Q: What chemical problem does this site on a Pseudoalteromonas lipoprotein pose for a nanobody?

A: It combines helices bearing aromatic and aliphatic side chains with a loop of exposed backbone. A binder has to cover greasy surface while replacing the hydrogen bonds that polar groups lose when water leaves.

Q: Here is the target: MKWMMALTTVSVIGIGLACNSIYSEFKFLQSNQNVQEISSSMYESIIWHIDIYNNPTFYSKTSQYFDDELINTVEYQQLQILASKQSTPMVYINVSNKDLLQTKLHFRKVLKIKADTKLFAQQK

And the starting nanobody: QVQLQESGGGLVQAGGSLKLSCTASGLTLDNYSLGWFRQIARKKREFVASIDVRSGNTNYLDSVKGRFIISRDDAKNTLYLQMNSLKPEDTAVYYCAAFEYQRIDGFLFATLYWGQGTQVTVSS

In silico complex, binder last:
Amino acid sequence: MKWMMALTTVSVIGIGLACNSIYSEFKFLQSNQNVQEISSSMYESIIWHIDIYNNPTFYSKTSQYFDDELINTVEYQQLQILASKQSTPMVYINVSNKDLLQTKLHFRKVLKIKADTKLFAQQK
Amino acid sequence: QVQLQESGGGLVQAGGSLKLSCTASGLTLDNYSLGWFRQIARKKREFVASIDVRSGNTNYLDSVKGRFIISRDDAKNTLYLQMNSLKPEDTAVYYCAAFEYQRIDGFLFATLYWGQGTQVTVSS
């Protein structure tokens, strides 16, 4: 009798772990179905973070993601996780009416200024 | 409504110390981050220190590391900034800030709330 209860308990735990794994994969796939370029407000939130905190790790990750001139929602989520771990929260900047192209030109200029400052510091 | 009130500012000689306090009222949030910012005359507000209330993780502006200590008292809903080895360049209006977490379009953002500010003046 006790052994059958133990086997039942193990089976329930195993089923629960398998269901949790499937649920996690389903949420990940559902998130990936919405992979798109981030909004102007999200670009401005990144700019604000770089300007306010001047965090080199966050800057480096941002620059890496923007190599193809586009930051997608998955990459933004990674920046958000990094910011949270460093106690430097992402702040929402509502610019929903701002043109995306103009926002990205500003974004590129901000990243270039940070790169040029580092380059000047390496020059003798 | 979240309301933040700073106190403890004043005039101090270089090398001296001050302890700023920020009392919060109207807080209904179970999770937020707290921080200190400052505005040096005619400049943009800049980050000084933050603390994540869930993890206790802190972050500091490089120029204040080792001199300033952020802390909090949960029972009193009070945030502190201990400022040691003060320099004339630390002269600014110091603002308490609260970061209220919320999800916007599935992403975690902070809404930023400000206190009224307290003046710190460091004489040479």
């Amino acid at each position: 009798m006790k052994w059958m209860m133990a086997l039942t308990t193990v089976s329930v735990i195993g089923i629960g772990l398998a269901c949790n794994s499937i649920y996690s994969e389903f949420k990940f796939l559902q998130s990936n179905q919405n992979v798109q370029e981030i909004s102007s407000s999200m670009y401005e939130s990144i700019i604000w973070h770089i300007d306010i905190y001047n965090n080199p790790t966050f800057y480096s990750k941002t620059s890496q993601y923007f190599d193809d001139e586009l930051i997608n929602t998955v990459e933004y989520q990674q920046l958000q996780i990094l910011a949270s771990k460093q106690s430097t929260p992402m702040v929402y900047i509502n610019v929903s009416n701002k043109d995306l192209l103009q926002t990205k030109l500003h974004f590129r200029k901000v990243l270039k200024i940070k790169a040029d400052t580092k380059l000047f510091a390496q020059q003798k | 409504q979240v309301q933040l009130q700073e106190s403890g500012g004043g005039l101090v000689q270089a090398g001296g110390s001050l302890k700023l306090s920020c009392t919060a009222s109207g807080l209904t949030l179970d999770n937020y981050s707290l921080g200190w910012f400052r505005q040096i005359a005619r400049k943009k507000r800049e980050f000084v220190a933050s603390i994540d209330v869930r993890s206790g993780n802190t972050n500091y502006l490089d120029s204040v590391k080792g001199r300033f200590i952020i802390s909090r008292d949960d029972a009193k809903n009070t945030l502190y900034l201990q400022m040691n080895s003060l320099k004339p360049e630390d002269t600014a209006v110091y603002y308490c800030a609260a970061f209220e977490y919320q999800r916007i379009d599935g992403f975690l953002f902070a809404t930023l709330y400000w206190g009224q500010g307290t003046q710190v003046t460091v004489s040479s």

Numbering sequentially along each chain, how do they meet?

A: The binder's CDR3 lies along target residues P89 to Y92 and reaches the helices, while its framework F37 and F47 cover target I52. These structures and binding outcomes are all computed, so experiments might disagree.

Q: With that nanobody as the baseline, would the S50→G/I104→L/F107→W/F109→Y mutant bind less well?

A: Yes, far less well, by prediction. In the baseline, S50 hydrogen-bonds to the backbone of target S87, I104 touches target Y92, and F107 and F109 both meet target Y76. Glycine removes a hydroxyl and both rings grow, but the mutant has no reliable placement, so the cause is unresolved.

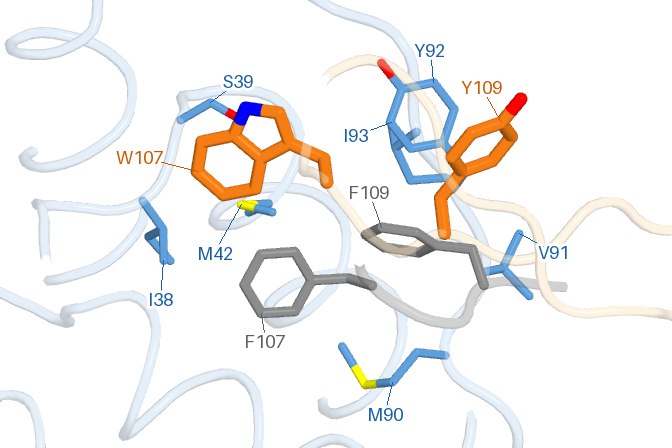
F109→Y and F107→W overlaid on the baseline complex near target M42, M90 and Y92, with old side chains gray, new ones orange and target residues blue. In every panel, a dashed line is a polar contact in that particular model; some don't hold up in repeat predictions, and the text doesn't count them.

Q: Is T58→Q/I104→V/L108→H/F109→L an upgrade for binding?

A: No, it's a large predicted downgrade, with no dependable bound structure. The baseline's F109 nestles against target Y76, M90, V91 and Y92. Leucine may fill that space poorly, though the other swaps could share the blame.

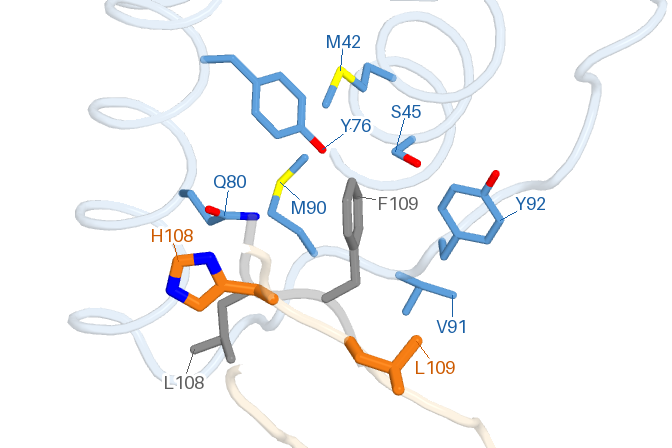
F109→L and L108→H overlaid on the baseline complex near target Y76, Q80 and Y92.

Q: How does D52→R/L108→N look for binding?

A: Poor; modelled binding deteriorates. In CDR2, D52 only grazes target S87, whereas arginine hydrogen-bonds to target S84. Binder position 108 keeps its backbone hydrogen bond to target Q80. These contacts don't explain the loss.

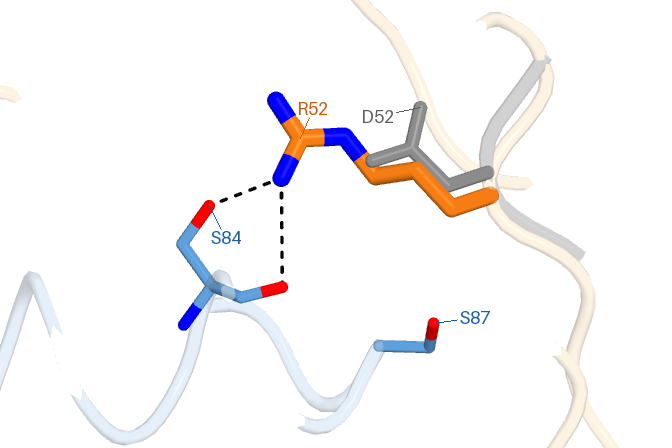
D52→R beside target S84 and S87.

Q: Give a verdict on A110→F/L112→Y: tighter, looser, or the same?

A: Much looser, in the prediction. The baseline's A110 pairs backbone to backbone with target M90 and Y92, and its L112 rests on target W48 and V91. Bulky rings might disrupt that close pairing, but the mutant's placement is too uncertain to tell.

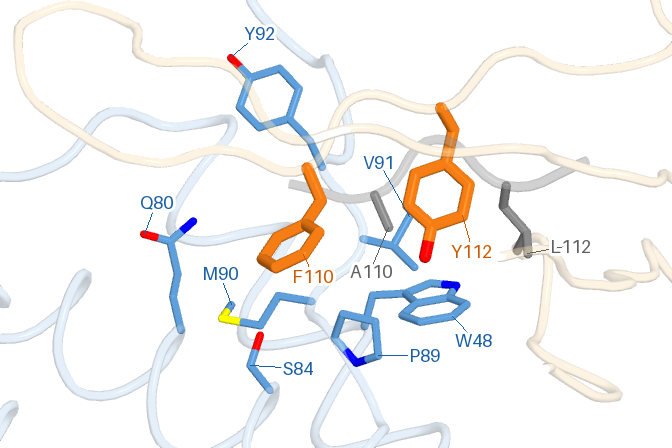
A110→F and L112→Y near target W48, M90, V91 and Y92.

Q: Would S33→T/F99→L/F109→L/A110→S bind less well than the baseline?

A: Yes, it's expected to. The nanobody shifts to another surface: T33 meets target F120, L99 target D116 and F120, and L109 target K109, while S110 hydrogen-bonds to target K112 and D116. Losing the rings that cover the target's P89 to Y92 stretch plausibly releases the original grip.

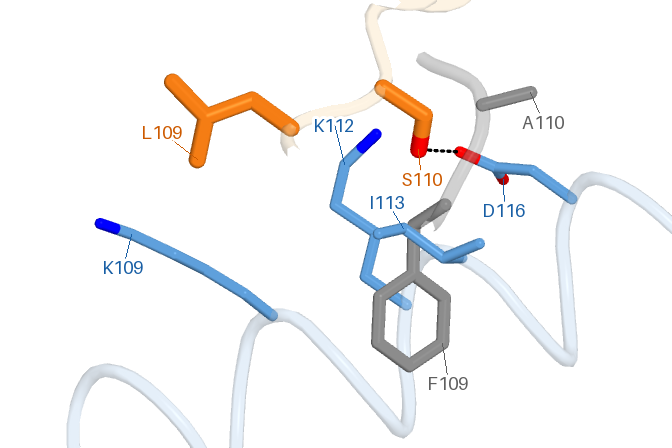
F109→L and A110→S near target K109, K112, I113 and D116, with the baseline overlaid on the new arrangement.

Q: Is N57→F/F99→L an upgrade?

A: No, it's a steep computed downgrade, without a trustworthy complex. The baseline's N57, in CDR2, just brushes target S87, while its F99 lies against target P89 and V91. Aromatic faces suit proline rings, so leucine may be a poor substitute, though its effect isn't isolated.

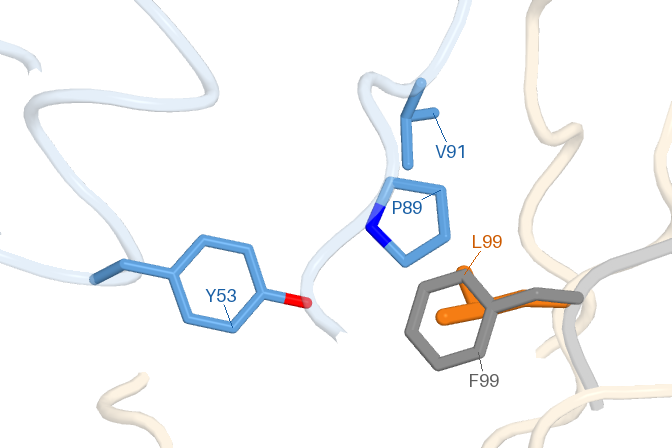
F99→L near target Y53, P89 and V91.

Q: How does L108→N/L112→P look?

A: Promising: predicted binding improves, and this becomes the baseline. N108 retains the backbone bond to target Q80, and P112 keeps target V91 but leaves W48. Binder F37 gains target Y53, and F47 pairs its backbone with target I52's, although binder Y101 and F109 lose target P89 and M90, respectively. Proline may stiffen the end of CDR3 and help seat the framework, but neither swap can claim sole credit.

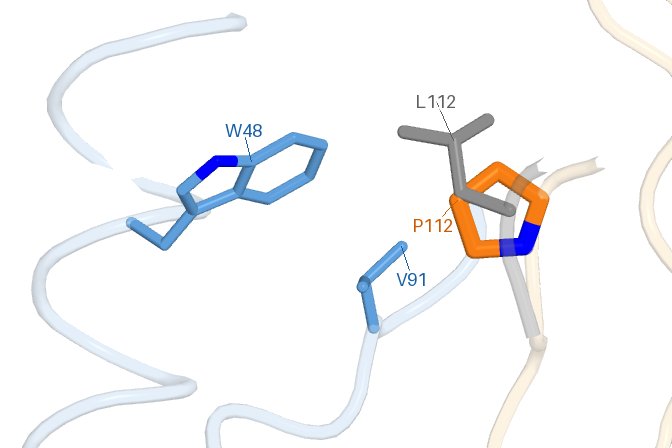
L112→P beside target W48 and V91.

Q: What's the verdict on N31→I/Y32→I/S33→A/I104→V?

A: Tighter, as modelled, so these swaps join the baseline. CDR1 positions 32 and 33, previously without lasting contacts, now press against target P89, while I31 still has no steady partner. V104 touches target Y92 as isoleucine does. Binder F47 gains target T88, F109 regains target M90, and F107 loses target Q80. Nonpolar cover around the target's proline is a plausible reason for the gain.

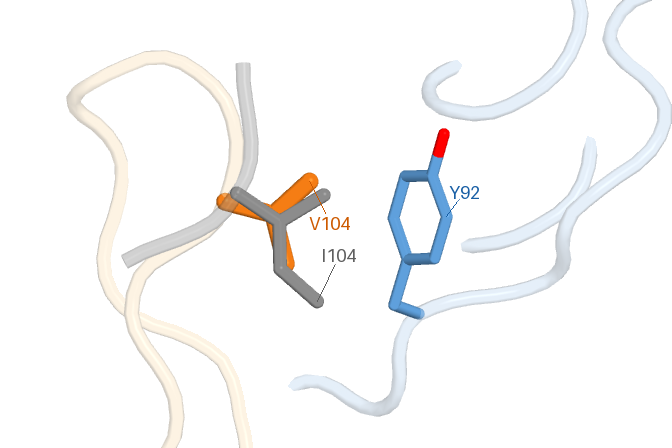
I104→V beside target Y92.

Q: Would S50→T/N108→Y/F109→Y/P112→A bind less well than this baseline?

A: No, about as well by prediction, and the baseline stays. T50 and Y108 preserve the hydrogen bonds to target S87 and Q80. Y109 keeps the ring's contacts and adds a hydrogen bond to target Y76. However, A112 scarcely reaches target V91, and binder N57 loses a backbone bond to target S87, so gains and losses may cancel.

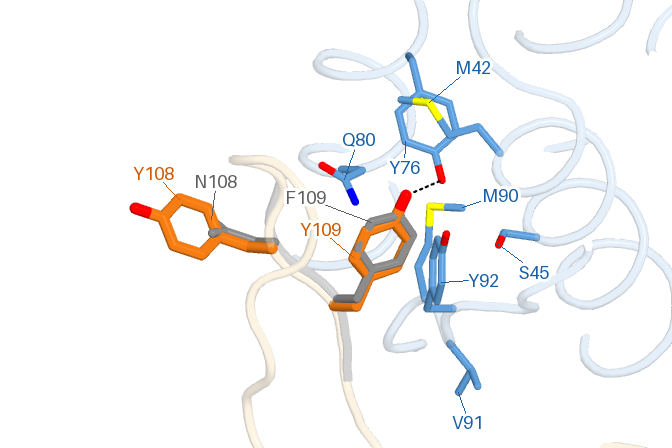
F109→Y and N108→Y near target Y76, Q80 and Y92.

Q: Is I51→F/N59→V/F99→L/F107→L an upgrade?

A: No, it's a major predicted downgrade, with no convincing placement. The baseline's N59 hydrogen-bonds to the backbone of target Q86, which valine's side chain cannot do. The mutant also gives up the rings covering target P89 and the helical patch of M42, T73, Y76 and Q77. Any of these losses could matter.

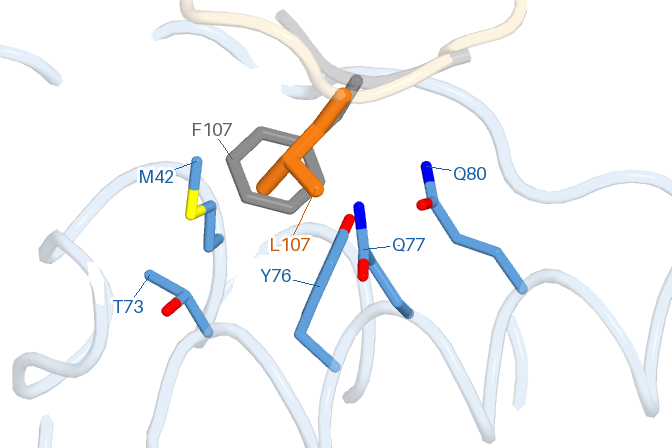
F107→L near target M42, T73, Y76, Q77 and Q80.

Q: How does S50→L/F109→L look?

A: Very poor; computed binding falls sharply, and no bound arrangement is reliable. Leucine cannot replace serine's hydroxyl at target S87 or reproduce phenylalanine's flat face between target Y76 and Y92, so both swaps are suspects.

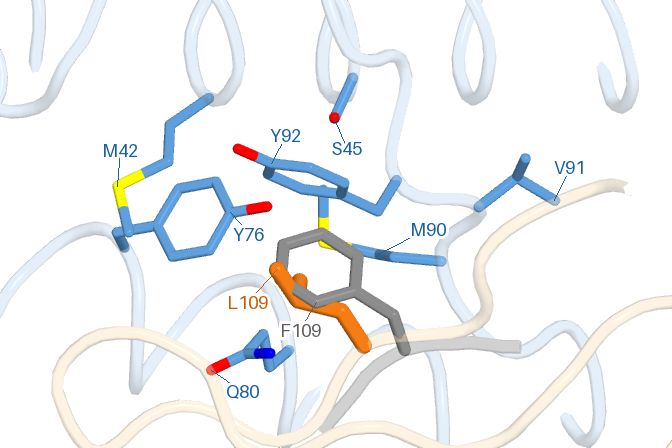
F109→L near target Y76, M90, V91 and Y92.

Q: Tighter, looser, or the same for N59→H/F99→N/F109→V/P112→A?

A: Far looser, by prediction. The side chains covering target P89 to Y92 shrink, one turning polar, and the hydrogen-bond partner of target Q86 changes. Lost hydrophobic cover is a reasonable inference, though the mutant's contacts are undetermined.

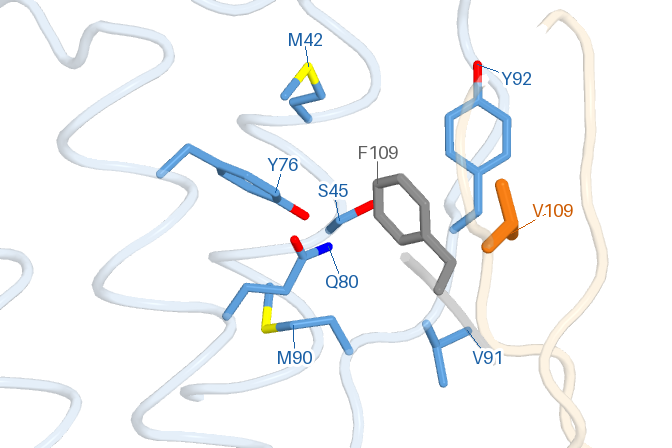
F109→V overlaid on the baseline complex near target Y76, M90, V91 and Y92.

Q: Would S50→A/I51→Y/N57→S/F107→Y bind less well?

A: Yes, less well in the model. Y107 keeps phenylalanine's helical contacts, but A50 and S57 no longer hydrogen-bond to target S87, and Y51 finds no steady partner. Binder K44 and W114 gain contacts with target D51 and W48, respectively, perhaps too little to offset the CDR2 losses.

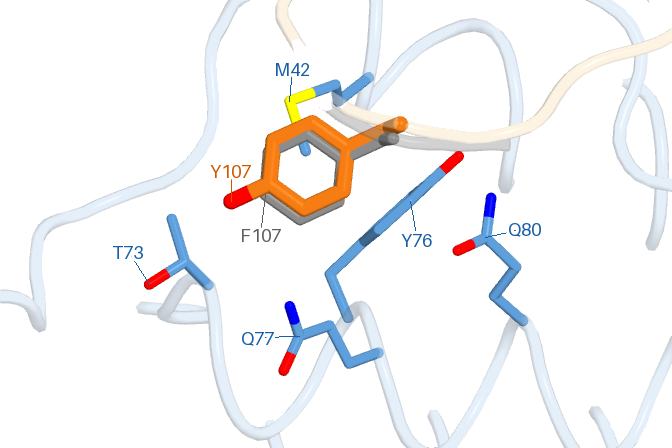
F107→Y near target M42, T73, Y76 and Q77.

Q: Is V104→I/N108→L an upgrade?

A: No, it's a predicted downgrade. Restoring these starting residues keeps the contact with target Y92 and the backbone bond to target Q80, so the contacts offer no explanation. The result favors V104 and N108 together without separating them.

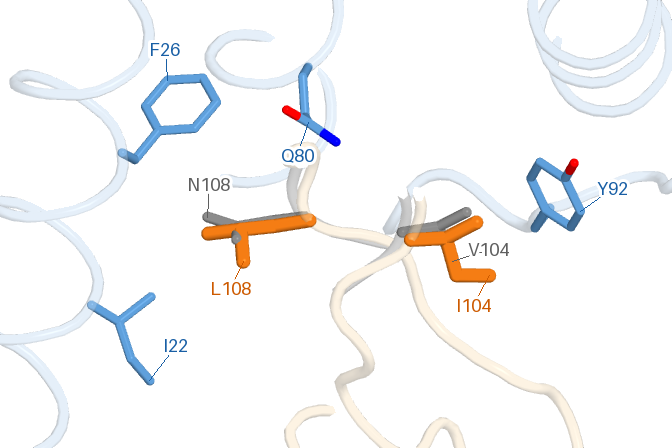
N108→L and V104→I near target I22, F26, Q80 and Y92, with the baseline overlaid on the new arrangement.

Q: How does D105→Y/N108→Q look?

A: Unremarkable, with expected binding about unchanged, so the baseline stands. Binder position 105 only skims target Y92 with either residue. Q108 keeps the backbone bond to target Q80 and also leans against it, without evident benefit.

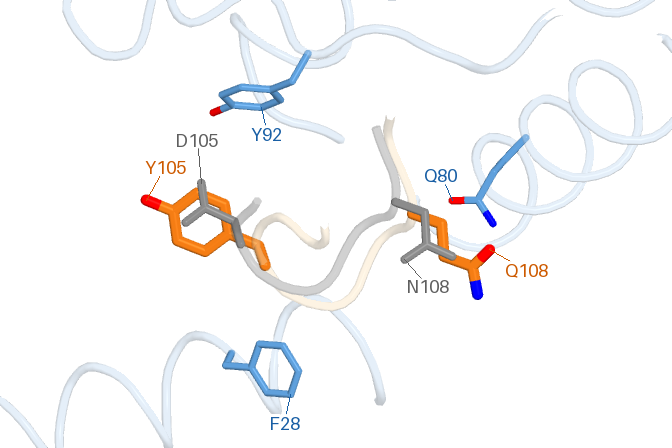
N108→Q and D105→Y near target F28, Q80 and Y92.

Q: Which design comes out best overall?

A: The one carrying N31→I/Y32→I/S33→A/I104→V/L108→N/L112→P. It is predicted to bind far better than the start, with a confidently modelled interface that includes a salt bridge from its K44 to target D51.

Its sequence is: QVQLQESGGGLVQAGGSLKLSCTASGLTLDIIALGWFRQIARKKREFVASIDVRSGNTNYLDSVKGRFIISRDDAKNTLYLQMNSLKPEDTAVYYCAAFEYQRVDGFNFATPYWGQGTQVTVSS

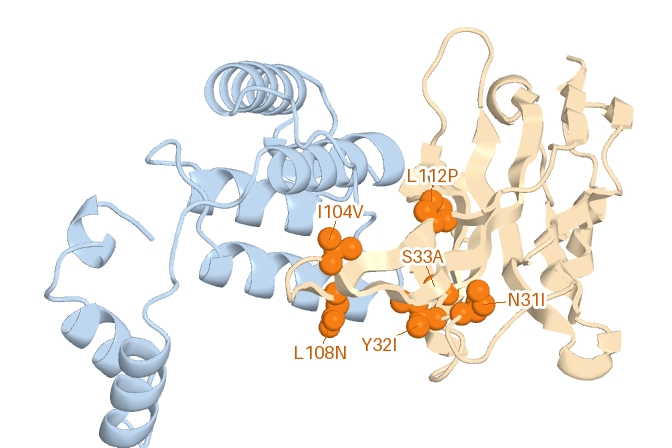
The final complex, with the target pale blue, the binder pale orange and side chains that differ from the start as orange spheres.

Q: What does this target want from a binder?

A: The predictions favor an aromatic CDR3: F99 over target P89 and V91, F107 against the target helices, and phenylalanine, or perhaps tyrosine, at 109 between target Y76 and Y92. They favor small A110 pairing with the backbone of target M90, nonpolar I32 and A33 around target P89, and V104, N108 and P112 in combination. Framework F37 and F47 cover target I52 and Y53, though neither is varied.

The polar edge suits serine or threonine at binder position 50, with N57 and N59 completing the hydrogen bonding to target S87 and Q86. Since the swaps come in groups, individual preferences remain inferences, but the predictions discourage replacing the CDR3 phenylalanines with nonaromatic residues, adding bulk at 110 and 112 together, and stripping CDR2 of its hydrogen bonds.